Nanobody design against a GST N-terminal domain-containing protein

The target is a GST N-terminal domain-containing protein from Thermofilaceae.

Target sequence: MFKRNGAVGILFVDGGEESKRLLTKFSVSKLLEKLKVVDVSKNGLRGWLLLEYGTTEVPLLVTEDAVLSDPKSIEEYVEKLRKQ

Starting nanobody, numbered sequentially rather than by an antibody scheme: QVQLVESGGGLVQAGGSLRLSCAASGFTFSDYHMAWFRRAPGKEREFVAAISASGGSTYYADSVKGRFTISRDHAKNTVSLQMNSLRPEDTAVYYCAARDPNAPLSPFGGDLIYWGQGTRVTVSA

The two are predicted to dock like this:
Amino acid sequence: MFKRNGAVGILFVDGGEESKRLLTKFSVSKLLEKLKVVDVSKNGLRGWLLLEYGTTEVPLLVTEDAVLSDPKSIEEYVEKLRKQ
Amino acid sequence: QVQLVESGGGLVQAGGSLRLSCAASGFTFSDYHMAWFRRAPGKEREFVAAISASGGSTYYADSVKGRFTISRDHAKNTVSLQMNSLRPEDTAVYYCAARDPNAPLSPFGGDLIYWGQGTRVTVSA
């Protein structure tokens, strides 16, 4: 379960500009610590994303309730973690 | 019962071609993302190719890109792997895999994958 280690979801990233942008944004706001971050640049992990979630596109946020592939939707979700 | 049955393996010379097929039953085929993996003797299973449920997205391991093509046929409930320009290092047991669309969302949900029994491919030098 995602919440076992305090993370509310996993953010899949690569070295692309959108991934870097989100990582910086969430790190500066200290929201990144609420997520597990997985770099899919390593061999085979993108194939697993396609099998598991139907997409190879990153950044991708997977939570208990949702799979979010749109950067704006990811930003909105993560910003809500700041609130009560 | 969910079943995945691979076929089309065999012995082929380097530079040759084979077409693998995976017959799927026991589930709504069009809902499932599908993949091929392979395991060479003494090695861990490695990803080969995947195709989304709709067939709109595909992805290939670097080692097979340009030589292998994954496709699906919703009328026949099959996923195929066309393997061209085969090399001795492609020798392996090839497995068909399907992701259960009703399984809980999990970033490490590999244990929610159905696997076939495999079909052997041997590429001689």

All structures and binding outcomes here are computed, not measured.

Binder Gly110, in CDR3, hydrogen-bonds through its backbone to target Glu52. Does Gly110 to Ile raise, lower or preserve binding relative to the parent, the best design so far?

Prediction: It roughly preserves it, and the parent stays. Ile110 finds no steady partner, while binder Phe47 gains contact with target Gly44. The hydrogen bond appears dispensable.

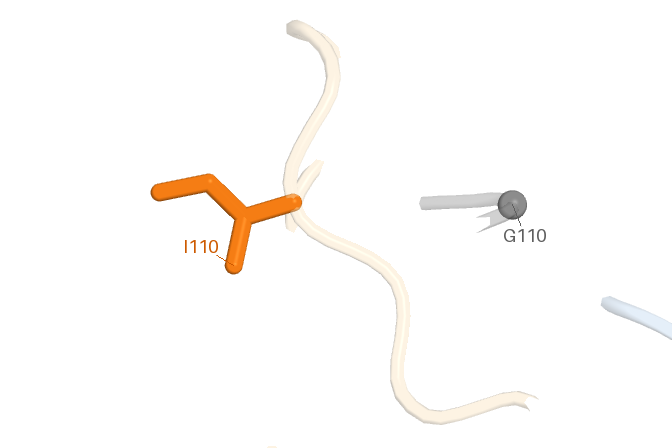
Gly110 to Ile, with no target residue close enough to draw; close-ups show old side chains gray, new ones orange and target residues blue. Dashes in these pictures mark polar contacts in a single prediction; the discussion ignores those that don't recur across predictions.

Binder Tyr59, in CDR2, rests against target Arg46, Gly47 and Thr56. Does Tyr59 to Lys give better affinity than the parent has?

Prediction: No, poorer affinity is expected, and the variant cannot be placed reliably. Lysine probably replaces the flat ring poorly and may be repelled by target Arg46.

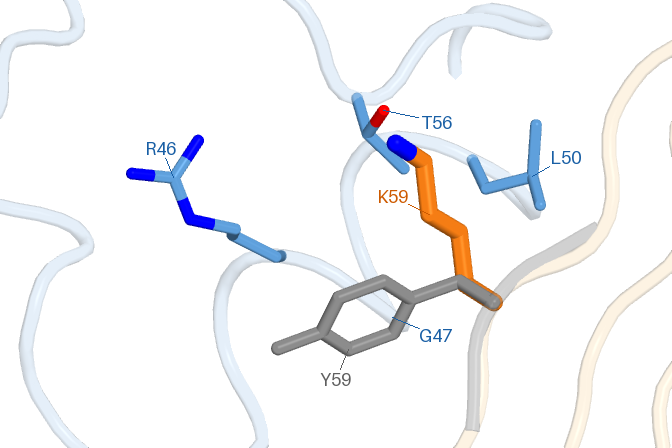
Tyr59 to Lys, with target Arg46, Gly47, Leu50 and Thr56.

Beside binder Tyr59, Thr58 grazes target Leu50, while Ser106 in CDR3 makes a backbone hydrogen bond to target Tyr53. How does the binder fare with Thr58 to Tyr, Tyr59 to Arg and Ser106 to Gly?

Prediction: It probably underperforms the parent, and its pose is uncertain. Again a positive charge replaces the ring at 59, though the other changes may contribute.

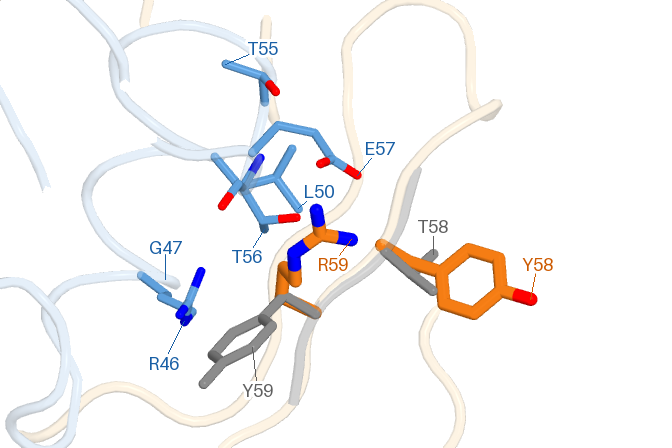
Tyr59 to Arg and Thr58 to Tyr, near target Arg46, Leu50 and Thr56.

Binder Thr58 and Ala97 lightly touch target Leu50 and Leu51 respectively, and Leu105 in CDR3 lies along target Asp65, Ala66 and Val67. Is it true that Thr58 to Ile, Ala97 to Val and Leu105 to Tyr would impair recognition?

Prediction: Not true; modelled recognition stays about steady, and the parent remains. The pose shifts, with Tyr105 meeting target Tyr53, Gly54, Thr55 and Val67 and hydrogen-bonding to Thr55. Val97 still grazes its neighbor, Ile58 has no steady contact, and binder His33 loses its hydrogen bond to target Gly54. Gains and losses may cancel.

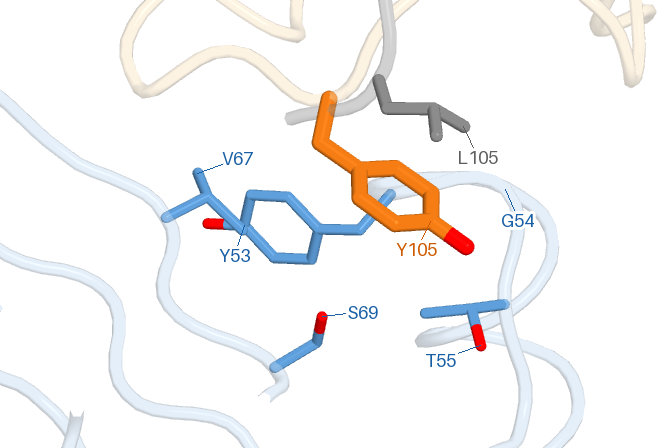
Leu105 to Tyr, with target Tyr53, Gly54, Thr55 and Val67.

Binder His33, in CDR1, contacts target Leu51 and Gly54; binder Ile51 brushes target Leu50; and Arg99, in CDR3, touches target Leu51 and forms a salt bridge with target Glu52. Do His33 to Phe, Ile51 to Pro and Arg99 to Pro strengthen binding?

Prediction: No, computed binding weakens greatly, with no dependable pose. Polar contacts are likely lost, and the prolines may distort the backbone.

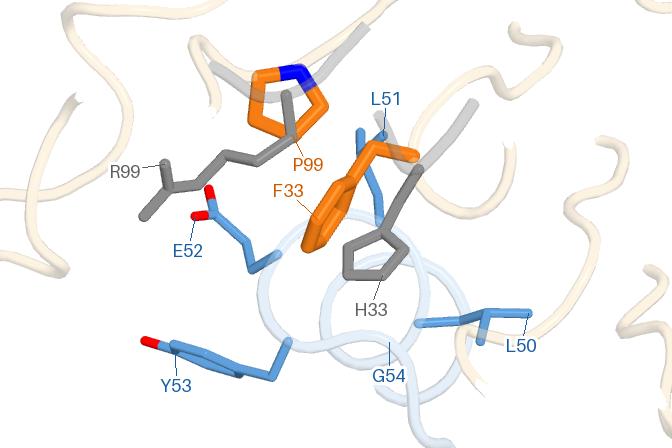
His33 to Phe and Arg99 to Pro, along target Leu50 through Gly54.

Binder Ala50, in CDR2, sits against target Leu50, while Gly109 skims target Glu52 and Gly110 hydrogen-bonds to it. Do Ala50 to Ile, Gly109 to Tyr and Gly110 to Tyr raise, lower or preserve binding?

Prediction: They lower it, and the placement is unclear. Enlarging three small residues at once may crowd the target helix.

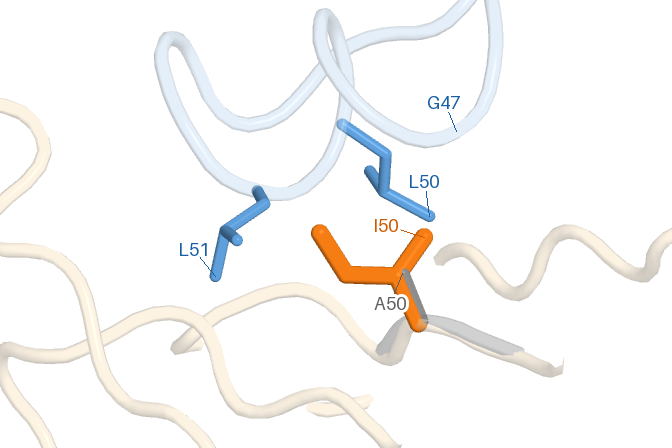
Ala50 to Ile, with target Gly47, Leu50 and Leu51.

Binder Ser52, in CDR2, grazes target Leu50 and Gly54, Leu105 contacts target Asp65 through Val67, and Pro107 meets target Phe2, Ile10 and Phe12. Do Ser52 to Glu, Leu105 to Met and Pro107 to Ser give better affinity?

Prediction: Yes, better affinity is expected, and this becomes the parent. In a shifted pose, Met105 rests on target Val67, Ser107 hydrogen-bonds to the backbone of target Thr63 and Ala66, and binder Glu52 stays peripheral. Binder His33 moves from target Leu51 and Gly54 to Leu50, and framework Phe47 gains target Gly44 and Trp48. The new seating may explain the gain, but no single change can be credited.

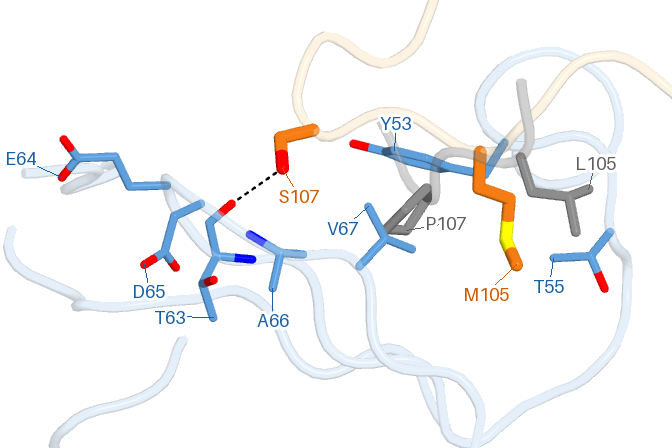
Pro107 to Ser and Leu105 to Met, near target Thr63 through Val67.

Binder Ser107 now hydrogen-bonds to the target loop at Thr63 and Ala66. How does the binder fare with Ser107 to Pro, restoring the original residue?

Prediction: It probably outperforms the parent and replaces it, keeping binder Glu52 and Met105. Pro107 lies along target Glu64, Asp65, Ala66 and Val67. A rigid ring fitted to this loop seems worth more than serine's hydrogen bonds.

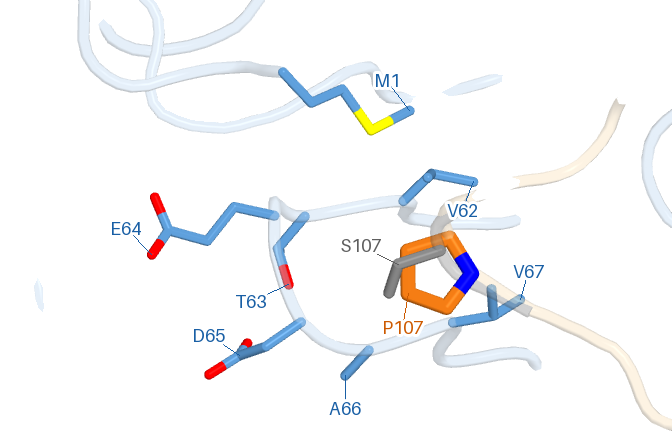
Ser107 to Pro, with target Met1 and Val62 through Val67.

Binder Ile113, in CDR3, leans on target Leu51 and Glu52. Is it true that Ile113 to Tyr would impair recognition?

Prediction: True, modelled recognition is impaired. Tyr113 keeps both contacts and adds a hydrogen bond to target Glu52, so the contacts do not explain the decline. A compact aliphatic side chain may simply fit better.

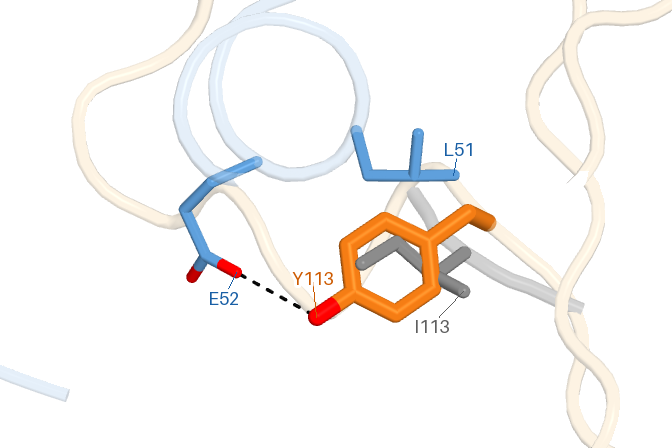
Ile113 to Tyr, beside target Leu51 and Glu52.

Binder Gly109 only brushes target Glu52 and Tyr53. Does Gly109 to Lys bring stronger binding than the parent's?

Prediction: No, computed binding weakens. Lys109 contacts both residues and forms a salt bridge with target Glu52, while binder Gly110 loses its hydrogen bond. Confining a flexible, charged side chain may cost more than the bridge returns.

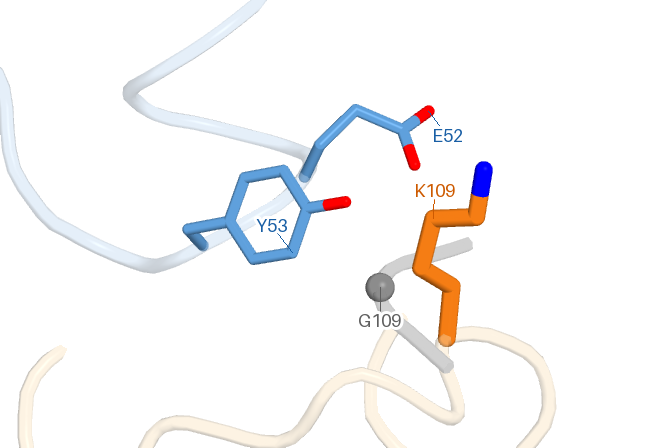
Gly109 to Lys, beside target Glu52 and Tyr53.

Binder Ala35, in CDR1, touches target Leu51, Ala50 now meets target Gly47, and Pro107 lines target Glu64 through Val67. Do Ala35 to Ile, Ala50 to Tyr and Pro107 to Leu raise, lower or preserve binding?

Prediction: They lower it sharply, leaving no reliable pose. The alanines may have little room to grow, and losing proline probably adds to the cost.

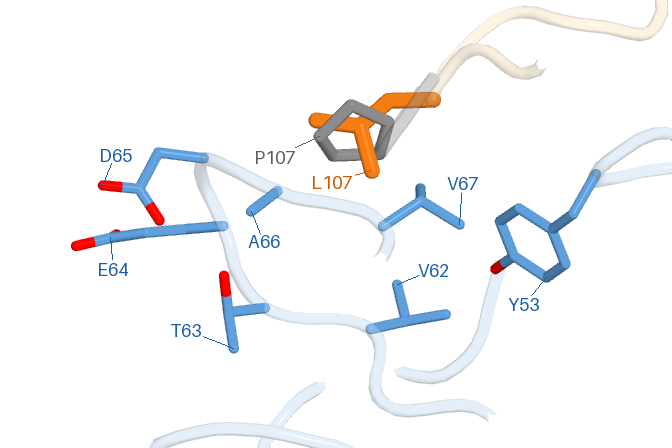
Pro107 to Leu, with target Tyr53 and Val62 through Val67.

Binder Glu52 grazes target Leu50 and Thr56. The target's own Glu52 contacts binder Gly110 and Ile113, the latter also touching target Leu51. Do the binder changes Glu52 to Tyr, Gly110 to Arg and Ile113 to Ser give better affinity?

Prediction: No, far poorer affinity is expected, and the complex is poorly defined. Lost nonpolar packing at 113 is plausible, but this trial cannot separate the causes.

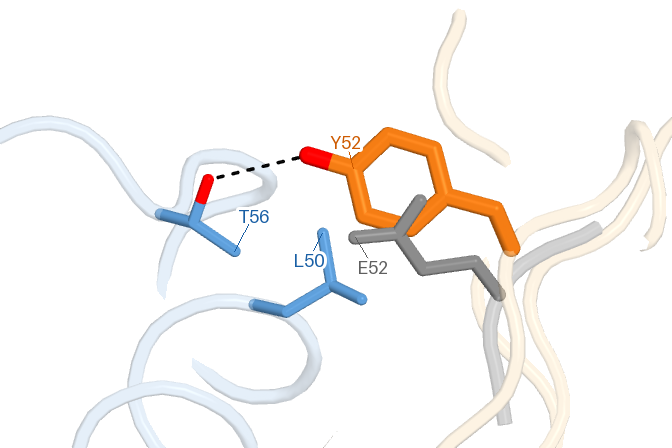
Binder Glu52 to Tyr, near target Leu50 and Thr56.

Binder Phe108, in CDR3, now scarcely reaches target Glu64. How does the binder fare with Phe108 to Leu?

Prediction: It probably matches the parent, which is kept. Leu108 makes no steady contact, suggesting that the ring adds little in this pose.

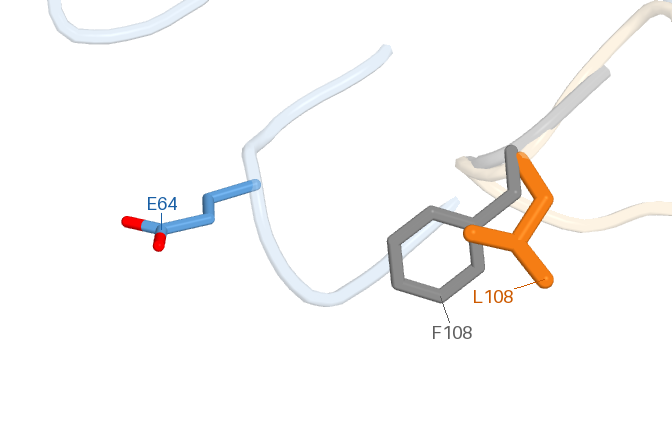
Phe108 to Leu, near target Glu64.

Binder Met105 contacts target Thr55 and Val67, Pro107 follows target Glu64 through Val67, and Gly109 skims target Glu52 and Tyr53. Is it true that Met105 to Leu, Pro107 to Ala and Gly109 to Pro would impair recognition?

Prediction: True, modelled recognition suffers. Leu105 meets target Tyr53 and Val67, Pro109 settles against target Glu52 and Tyr53, and binder Gly110 loses its hydrogen bond. Ala107 only grazes target Glu64, making lost loop packing the likeliest cause.

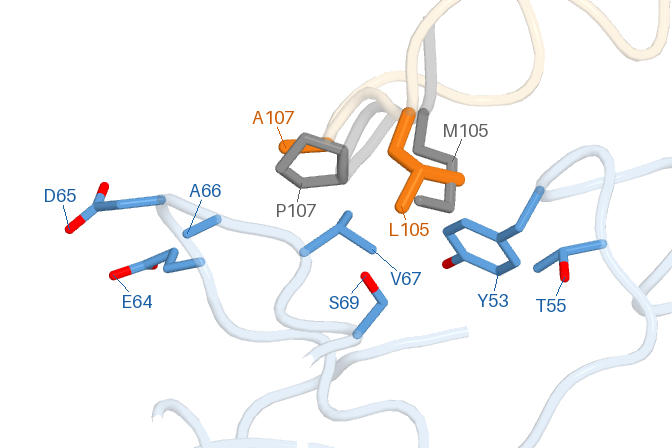
Pro107 to Ala and Met105 to Leu, with target Tyr53, Thr55 and Glu64 through Val67.

Binder Arg99 now hydrogen-bonds to the backbone of target Leu51 and Glu52 and lies against Leu51, Tyr53 and Gly54. Does Arg99 to Val strengthen binding?

Prediction: No, computed binding weakens severely, and no trustworthy pose emerges. Arginine probably caps exposed carbonyls at the end of the target helix, which short, nonpolar valine cannot do.

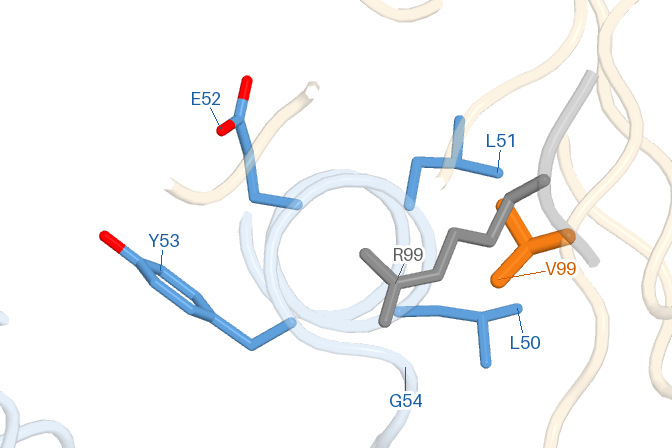
Arg99 to Val, along target Leu50 through Gly54.

Binder Pro107 spans target Glu64 through Val67. Does Pro107 to Lys raise, lower or preserve binding?

Prediction: It lowers it. Lys107 touches only target Glu64, hydrogen-bonding to its backbone. Although acidic, this loop seems to favor proline's shape over a complementary charge.

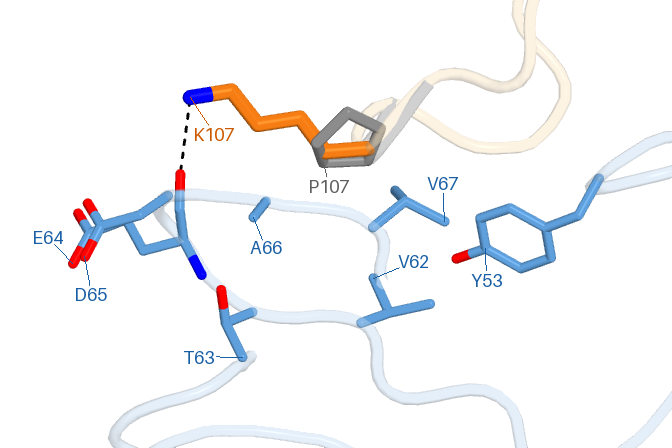
Pro107 to Lys, with target Tyr53 and Val62 through Val67.

Binder Glu52 brushes target Leu50 and Thr56, Tyr59 covers target Arg46 and Gly47, and Arg99 engages the target helix's end. Do Glu52 to Met, Tyr59 to Thr and Arg99 to His give better affinity?

Prediction: No, much poorer affinity is expected, with an uncertain placement. Threonine lacks the broad ring, and histidine probably lacks arginine's reach.

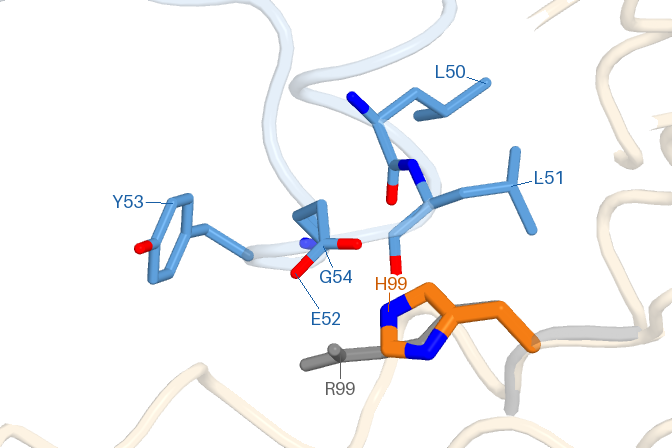
Arg99 to His, along target Leu50 through Gly54.

Binder Glu52 lightly touches target Leu50 and Thr56, Pro101 in CDR3 has no steady partner, and Gly109 grazes target Glu52 and Tyr53. Do the binder changes Glu52 to Asp, Pro101 to Ala and Gly109 to Pro strengthen binding?

Prediction: Yes, computed binding is stronger, and all three are kept. Asp52 only brushes target Leu50, Ala101 still lacks a partner, and Pro109 presses against target Glu52 and Tyr53. Its packing and rigidity may outweigh losing Gly110's hydrogen bond and Pro107's contact with target Glu64. However, Pro109 is never tested alone and also appears in a poorer variant lacking Pro107.

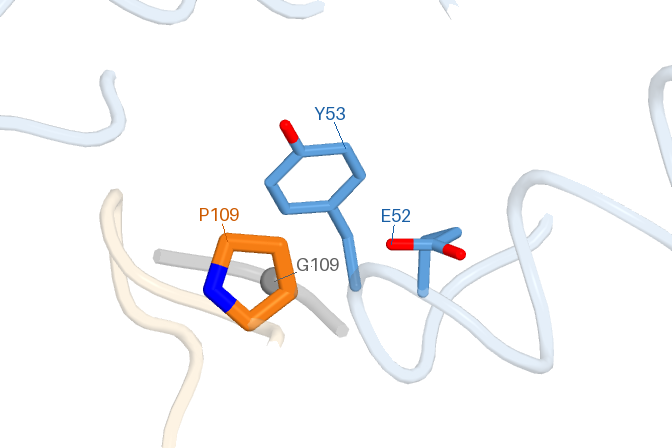
Gly109 to Pro, beside target Glu52 and Tyr53.

This is the best design overall, predicted to be far better than the start and confidently placed. It carries Ser52 to Asp, Pro101 to Ala, Leu105 to Met and Gly109 to Pro.

Final sequence: QVQLVESGGGLVQAGGSLRLSCAASGFTFSDYHMAWFRRAPGKEREFVAAIDASGGSTYYADSVKGRFTISRDHAKNTVSLQMNSLRPEDTAVYYCAARDANAPMSPFPGDLIYWGQGTRVTVSA

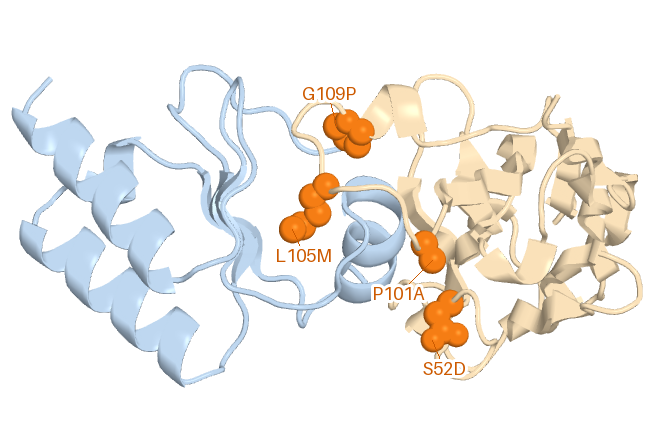
The final complex, target pale blue and binder pale orange, with side chains that differ from the start as orange spheres.

What does this target want from a binder? The predictions favor covering its helix, Arg46 through Tyr53, and its loop around Asp65 through Val67. Binder His33, Ala35, Phe37, Phe47 and Ala50 line the helix. Single changes most clearly support a long hydrogen-bond donor, arginine, at binder position 99, an aromatic ring at 59, proline at 107 and a compact nonpolar residue at 113. Met105 and Pro109 are favored only as parts of combinations, while positions 108 and 110 each tolerate an aliphatic replacement.

The predictions discourage shortening Arg99, placing lysine at 59, 107 or 109 and, less certainly, enlarging Ala35 or Ala50. An added hydrogen bond or salt bridge to target Glu52 does not by itself improve predicted binding; close fit appears to matter more.